A tyrosine stands among small serines and greasy side chains on the helical surface considered here. It belongs to the target, an HTH luxR-type domain-containing protein from Hafnia paralvei.

Target sequence: MKKTTNLSYALSICAIEHKLSATELKIISFIANGVSLTEVSRITQRSIKTLSTHKRSAYVKIGVESDVGFIHYLYAINFILNEESPST

Starting design, a 92-residue minibinder: PEMEELLEEIIEVFSKVRKALIKQKKKGNKGSAEIIKKLKKLLKEVIEIFDEVLTLLMLGDDDDDDEEKAEKIKDKLEKVKKRFEKLEKQLQ

Modelled complex:
């Protein structure tokens, strides 16, 4: 599956366009890569409640209401931005 | 903590390079195709560095090599920043 570079591009645009904090970007990057909040809690040593708060804050900034909506948003960005990709 | 700081710096560089690329494309009549090509290459390199940081974050605190990996990434980013600064001088 060759999505990480394209996904990283979409995440970078998302962070700039919506002025996400480094913490918010970190958490939604885990979610975009399919890592559950339980696993993120283990990796980061932060409570699930704290992580959920950061996720919700990011989602409000982006204008999405769910993990599914967030993933759809990222793929939509990646599709549009492929015309602006460095390959051209 | 070190990776979060690198992530912030990477996003800042990405933003600057992307803004420069967009500005160059808007000129159209005096933009240099060579400069646009170089900016696209820099943008691709920043994204690859971002991906490296995300990979390390997802692995967690694996072992003693994290400091060496972070320093290697920082060196890559510094080289990109220097190349971008040179291009900025050409753009005036």
């Amino acid at each position: 599956m060759k999505k990480t570079t394209n996904l990283s591009y979409a995440l970078s645009i998302c962070a700039i366009e919506h002025k996400l904090s480094a913490t918010e970007l970190k958490i939604i990057s885990f979610i975009a890569n399919g890592v559950s909040l339980t696993e993120v809690s283990r990796i980061t040593q932060r409570s699930i409640k704290t992580l959920s708060t950061h996720k919700r804050s990011a989602y409000v900034k982006i204008g999405v209401e769910s993990d599914v909506g967030f993933i759809h948003y990222l793929y939509a960005i990646n599709f549009i931005l492929n015309e602006e990709s460095p390959s051209t | 903590p070190e990776m979060e700081e690198l992530l912030e710096e990477i996003i800042e560089v990405f933003s600057k390079v992307r803004k420069a690329l967009i500005k160059q494309k808007k000129k159209g009549n005096k933009g240099s195709a060579e400069i646009i090509k170089k900016l696209k290459k820099l943008l691709k390199e920043v994204i690859e560095i971002f991906d490296e940081v995300l990979t390390l974050l997802m692995l967690g605190d694996d072992d003693d090599d994290d400091e060496e990996k972070a320093e290697k990434i920082k060196d890559k980013l510094e080289k990109v920043k220097k190349r971008f600064e040179k291009l900025e001088k050409q753009l005036q």

All structures and outcomes here come from computation, with nothing measured at the bench. The binder's first two helices face the target. Each candidate carries substitutions in the binder and is compared with the parent sequence, the best design so far.

What follows from L54H+V80A? Binder L54, on helix 2, rests against target S29, while V80, on helix 3, has no lasting contact.

Result: Predicted affinity rises, and this candidate becomes the parent sequence. The binder shifts, and H54 hydrogen-bonds to target S8, S12 and S29 while lying against L11 and L25. A ring with polar nitrogens plausibly suits this mix of hydroxyls and leucines, though V80A may contribute.

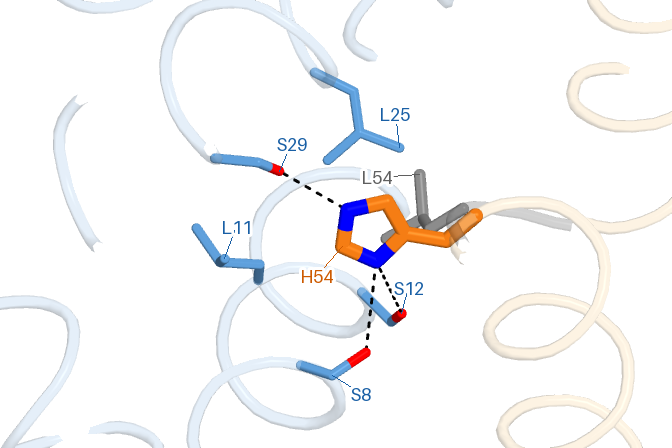
L54H with target S8, L11, S12, L25 and S29, the old binder overlaid on the new pose; old side chains are gray, new ones orange and target residues blue. Only one of the repeated predictions is pictured each time, with dashes for its possible hydrogen bonds; the discussion ignores those that don't recur across predictions.

How does S15G+L57V fare? Binder S15, on helix 1, has no steady partner, and L57, on helix 2, touches target A22 and L25.

Result: Predicted binding is far weaker, so the parent sequence stays. No reliable complex emerges, leaving no contacts to explain the loss.

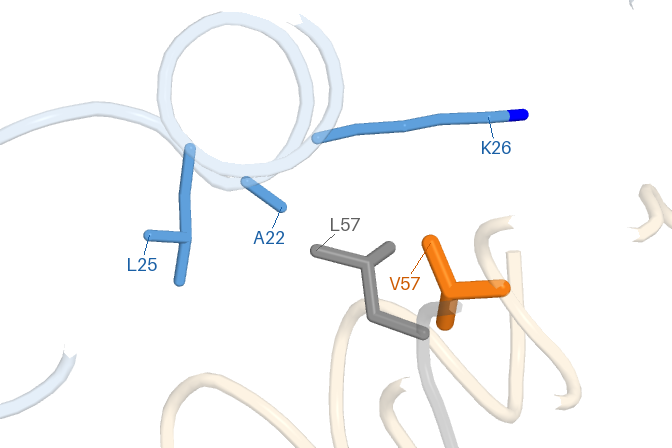
L57V with target A22, L25 and K26.

What about R18Q+D51Q, which removes two charges? Binder R18 forms a salt bridge with target E17, while D51 hydrogen-bonds to target S8 and S12 and touches Y9.

Result: The pair is predicted to be tolerated, without gain, and is not kept. Q18 only grazes target E17, and Q51 rests on Y9. Neither charge seems essential in this setting.

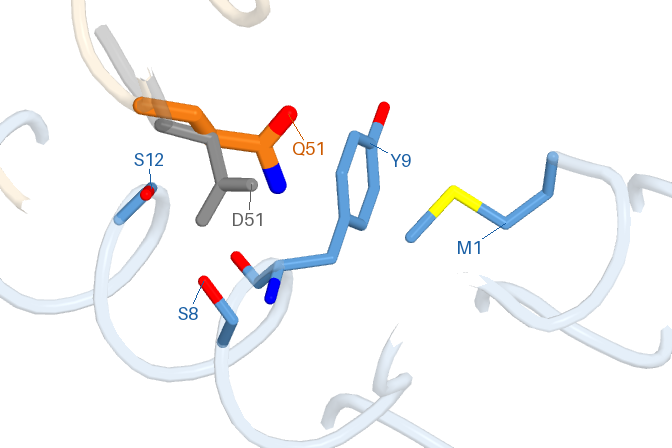
D51Q with target M1, S8, Y9 and S12.

Where does F14Q+H54Y lead? Binder F14, on helix 1, leans on target I16, and H54 bonds to the target's serines.

Result: This is a poorer predicted binder and is dropped. In a shifted pose, Q14 keeps target I16 and hydrogen-bonds to S12, while Y54 trades the serine bonds for one to N33. Tyrosine may be too long for histidine's place, although either substitution could be responsible.

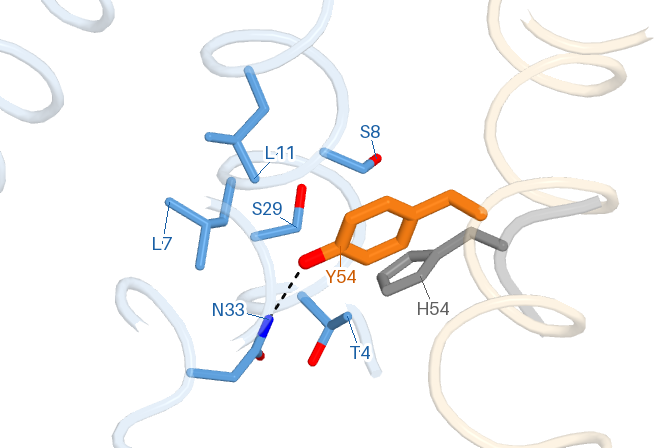
H54Y with target S8, L11, S29 and N33, the old binder overlaid on the new pose.

What does F14K+L21W+I47H+L91I do? Binder F14 touches target I16, and I47, on helix 2, touches target I13. Binder L21 on helix 1 and L91 in the tail have no stable contacts.

Result: The set is predicted to be advantageous and is carried forward. The pose moves again. K14 lies along target Y9, S12 and I16 and hydrogen-bonds to S12, H47 bonds to S8 and meets Y9 and P86, and W21 reaches E84. I91 remains unengaged. Side chains that can both pack and bond seem to suit this surface, but no single substitution can claim the gain.

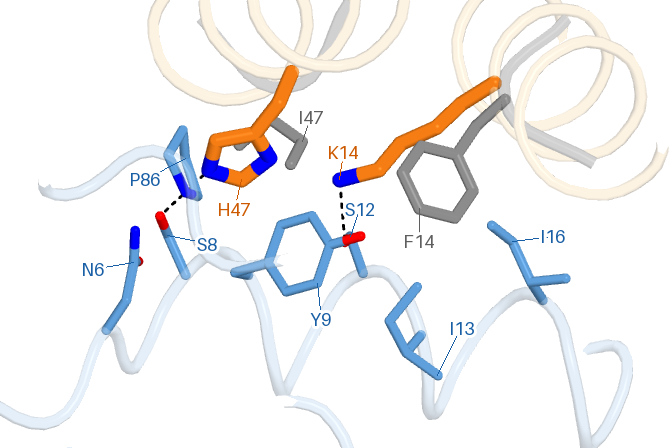
I47H and F14K with target S8, Y9, S12, I16 and P86, the old binder overlaid on the new pose.

How does helix 1 take E4Y+I22L? Binder E4 sits against target A22, and I22 just brushes target E84.

Result: Predicted affinity falls sharply, and the candidate is discarded. It has no dependable pose. A bulky ring may fit poorly beside target A22, but that is conjecture.

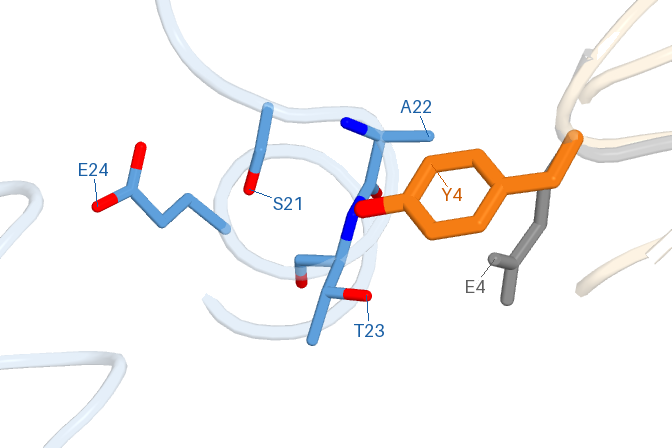
E4Y with target S21, A22, T23 and E24, the variant overlaid on the parent's pose.

What happens with S15G+T55M+L57V? Binder S15 now touches target I16, T55 on helix 2 has no regular partner, and L57 makes a backbone hydrogen bond with target K26.

Result: Predicted binding is stronger, giving a new parent sequence. V57 keeps that bond and also nestles against target K26, as does binder M58. G15 hardly reaches target I16, and M55 stays out of contact. S15G+L57V was predicted to be very damaging earlier, so the changed surroundings, T55M or both apparently alter its effect.

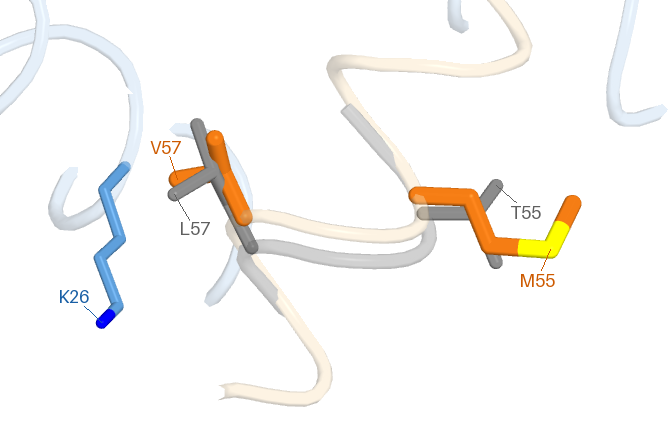
L57V and T55M with target K26.

Does the conservative I11L+D51E matter? Binder I11, on helix 1, contacts target A15 and I16, and D51 hydrogen-bonds to target S8.

Result: The candidate is a better predicted binder and takes over as the parent sequence. L11 adds target S12 to its contacts, and E51 now lies against S8 as well as bonding to it. Leucine's different branching and glutamate's extra carbon may each improve the fit.

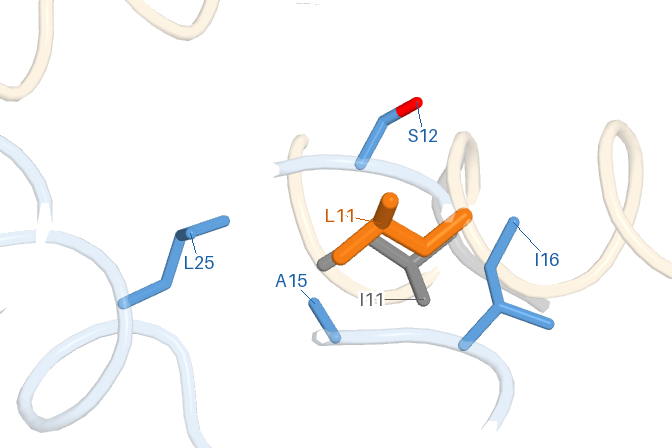
I11L with target S12, A15, I16 and L25.

What comes of K26A+E34A? Neither the binder's K26, on helix 1, nor its E34, on helix 2, holds on to the target.

Result: Predicted affinity is essentially unchanged, and the parent sequence stands. The alanines form no lasting contacts either, which probably explains the indifference.

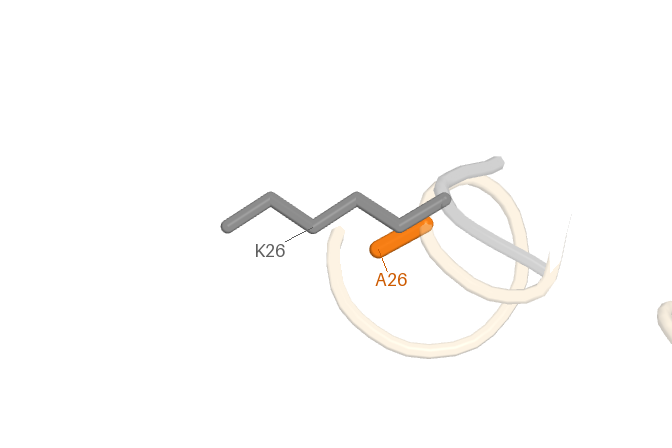
Binder K26A, with no target residue near enough to draw.

And Q24E+E71A? Binder Q24 on helix 1 and E71 on helix 3 both lack steady target partners.

Result: Both together are predicted to be tolerated but are not adopted. The new residues also stay off the interface, where relocating a negative charge seems to matter little.

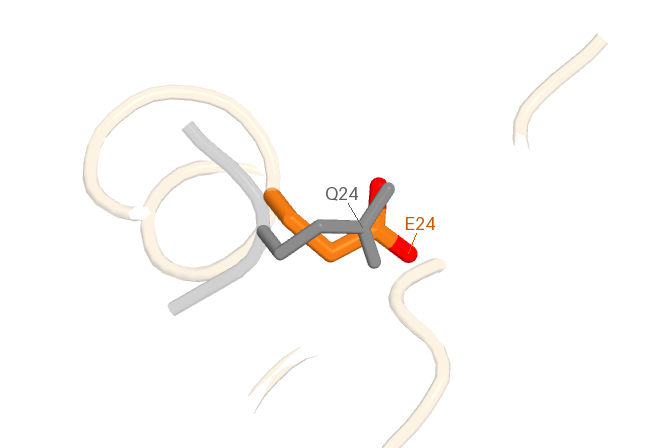
Q24E, with no target residue near enough to draw.

How does E4D+L43M+E51K compare? Binder E4 touches target A22, L43 on helix 2 skims target Y9, and E51 bonds to target S8.

Result: Predicted binding is about level, so the parent sequence is retained. D4 adds a salt bridge to target K26, but binder V57 loses its bond there. K51 touches target S8 without bonding, and M43 only grazes Y9 and E84. Gains and losses may cancel.

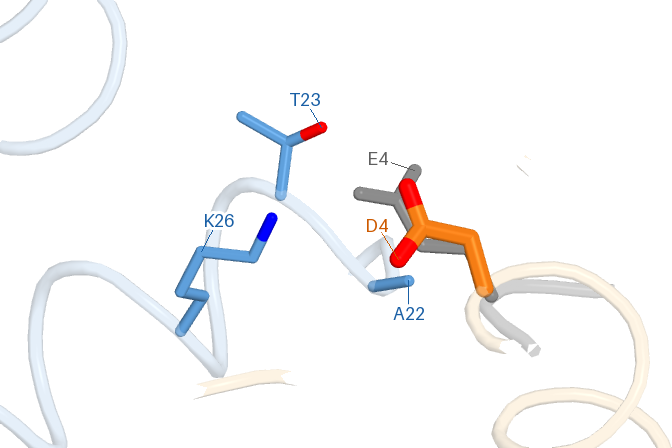
E4D with target A22, T23 and K26.

What is the effect of E2A+D61S? Binder E2 begins helix 1 and D61 lies in a loop, neither in sustained contact with the target.

Result: The change is predicted to be neutral and is left behind. Neither replacement engages the target, so these acids appear dispensable.

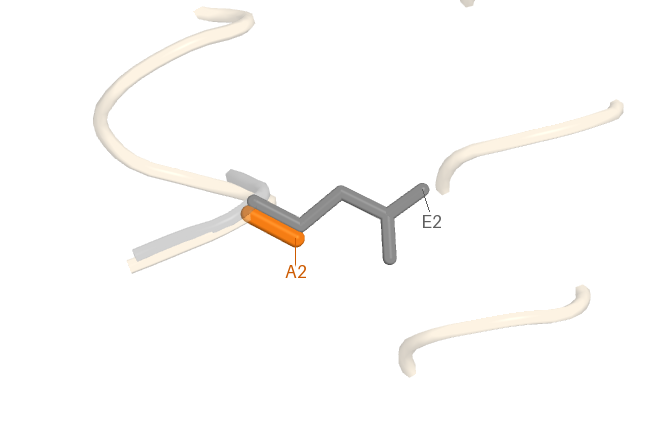
E2A, with no target residue near enough to draw.

Where does E4Y+L7K+L11M+L43M leave the design? Binder E4 and L7 both touch target A22, L11 covers target S12, A15 and I16, and L43 skims target Y9.

Result: The combination is predicted to be severely damaging and is set aside. No trustworthy pose is found. E4Y has now accompanied this outcome twice, though putting lysine's charge against a target alanine could also be costly.

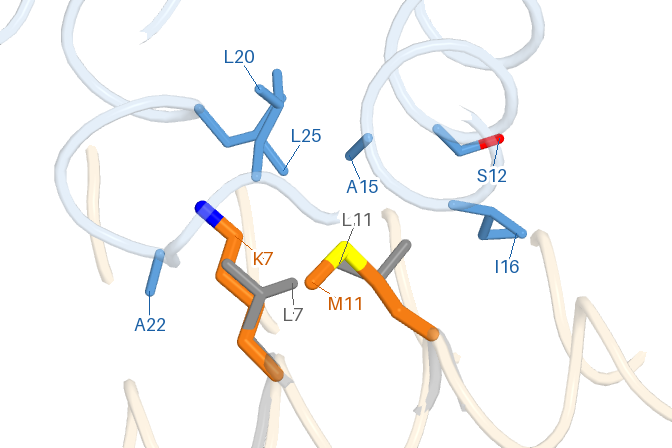
L11M and L7K with target S12, A15, I16, A22 and L25, the variant overlaid on the parent's pose.

What of E8N+K14G+R18K, all on helix 1? Binder E8 bonds to the backbone of target A22, K14 spans target Y9, S12 and I16, and R18 pairs with target E17 and E84.

Result: This is a much poorer predicted binder, and the parent sequence remains. The complex cannot be placed with confidence. Glycine removes the whole side chain at position 14 and can loosen a helix, making it a plausible but unproven cause.

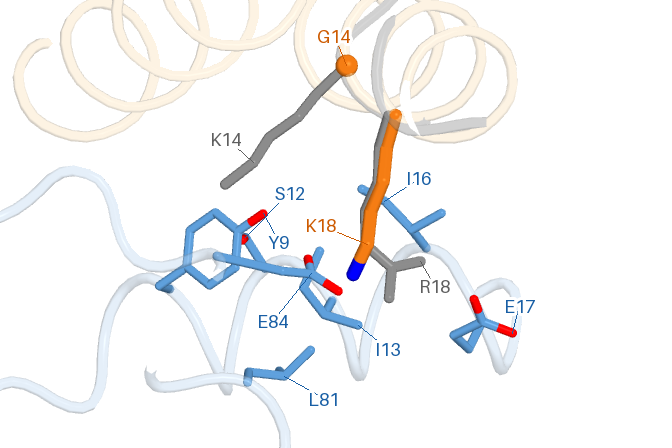
R18K and K14G with target Y9, S12, I16, E17 and E84, the variant overlaid on the parent's pose.

How does E4Q+E8L+K40I+H54E turn out? Binder E4 and E8 meet target A22, and K40, on helix 2, bonds to the backbone of target E83 and E84. Binder H54 touches target L25 and bonds to S29.

Result: Predicted affinity falls steeply, and nothing is kept. Without a credible pose the cause is uncertain, but leucine and isoleucine side chains cannot replace the hydrogen bonds of E8 and K40.

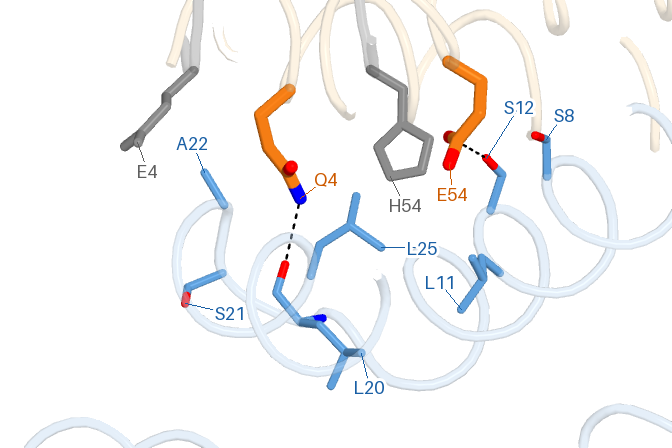
H54E and E4Q with target S8, L11, S12, A22 and L25.

What does helix 2 make of L43H+K44I+H54I? Binder L43 skims target Y9, K44 rests on target P86, and H54 engages target L25 and S29.

Result: Predicted binding is weaker, so the candidate is passed over. H43 gains a hydrogen bond to target Y9, but I44 loses P86, and I54 keeps L25 without the S29 bond. Those losses probably outweigh the gain.

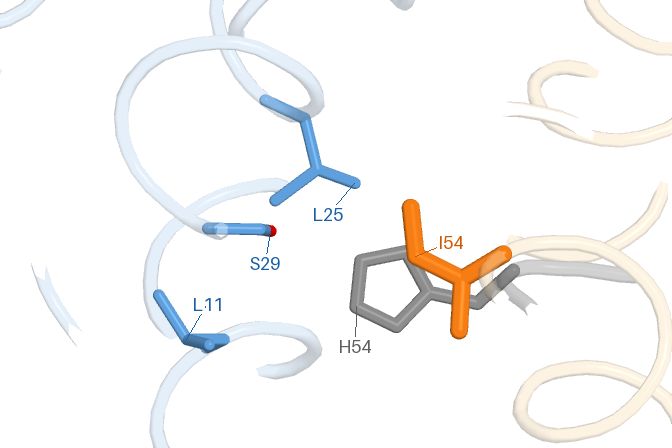
H54I with target L11, L25 and S29.

What follows from K14L+E88K? Binder K14 lies along target Y9, S12 and I16, bonding to S12, while E88, on helix 3, has no steady contact.

Result: Predicted affinity falls a long way, and the parent sequence is kept. L14 retains only target I16, and K88 stays unengaged. Losing lysine's reach and polar tip is the likelier cause, though the charge reversal at 88 is not tested separately.

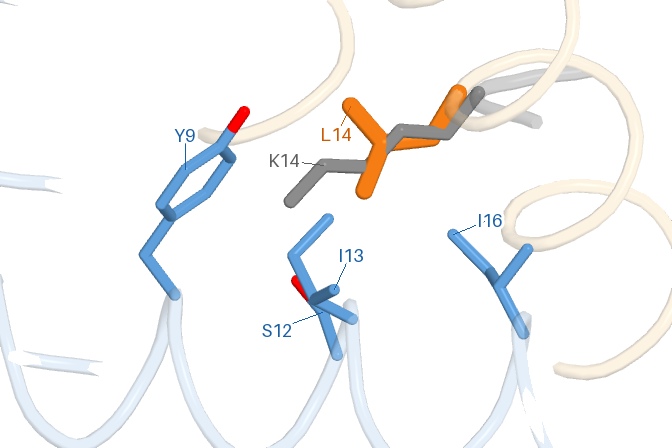
K14L with target Y9, S12, I13 and I16.

The best design overall carries I11L+F14K+S15G+L21W+I47H+D51E+L54H+T55M+L57V+V80A+L91I. It has a confidently modelled interface and is a far better predicted binder than the starting design.

Final design: PEMEELLEEILEVKGKVRKAWIKQKKKGNKGSAEIIKKLKKLLKEVHEIFEEVHMLVMLGDDDDDDEEKAEKIKDKLEKAKKRFEKLEKQIQ

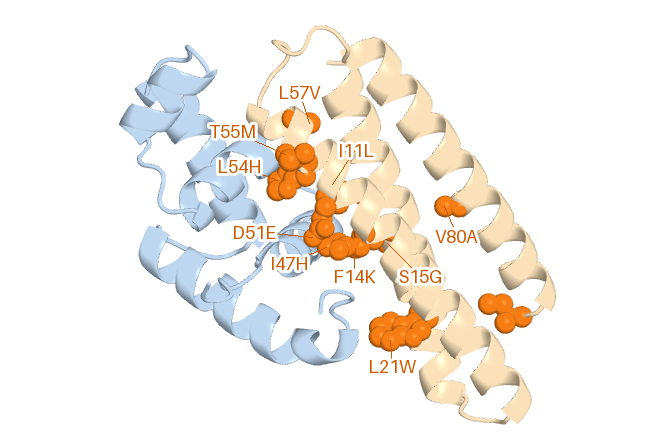
The final complex, with the target pale blue, the binder pale orange and side chains that differ from the start as orange spheres.

So what does this target want? The predictions favor side chains that combine packing with hydrogen bonding around its serines: lysine at binder position 14 for target Y9, S12 and I16, histidine at 47 and glutamate at 51 for target S8, and histidine at 54 for target L25 and S29. Hydrophobic binder residues L7, L11, F50, V57 and M58 cover the stretch from target S12 to F30. At the edges, binder E8 and K40 bond to the target's backbone, R18 and W21 meet its glutamates, and K44 rests on its P86.

The predictions argue against leucine or glycine at binder position 14, tyrosine, glutamate or isoleucine at 54, tyrosine at 4, and removing several edge hydrogen bonds together. Trimming or swapping charges away from the interface generally does little. Since every candidate combines substitutions, these preferences are inferences, and they can change with the parent sequence.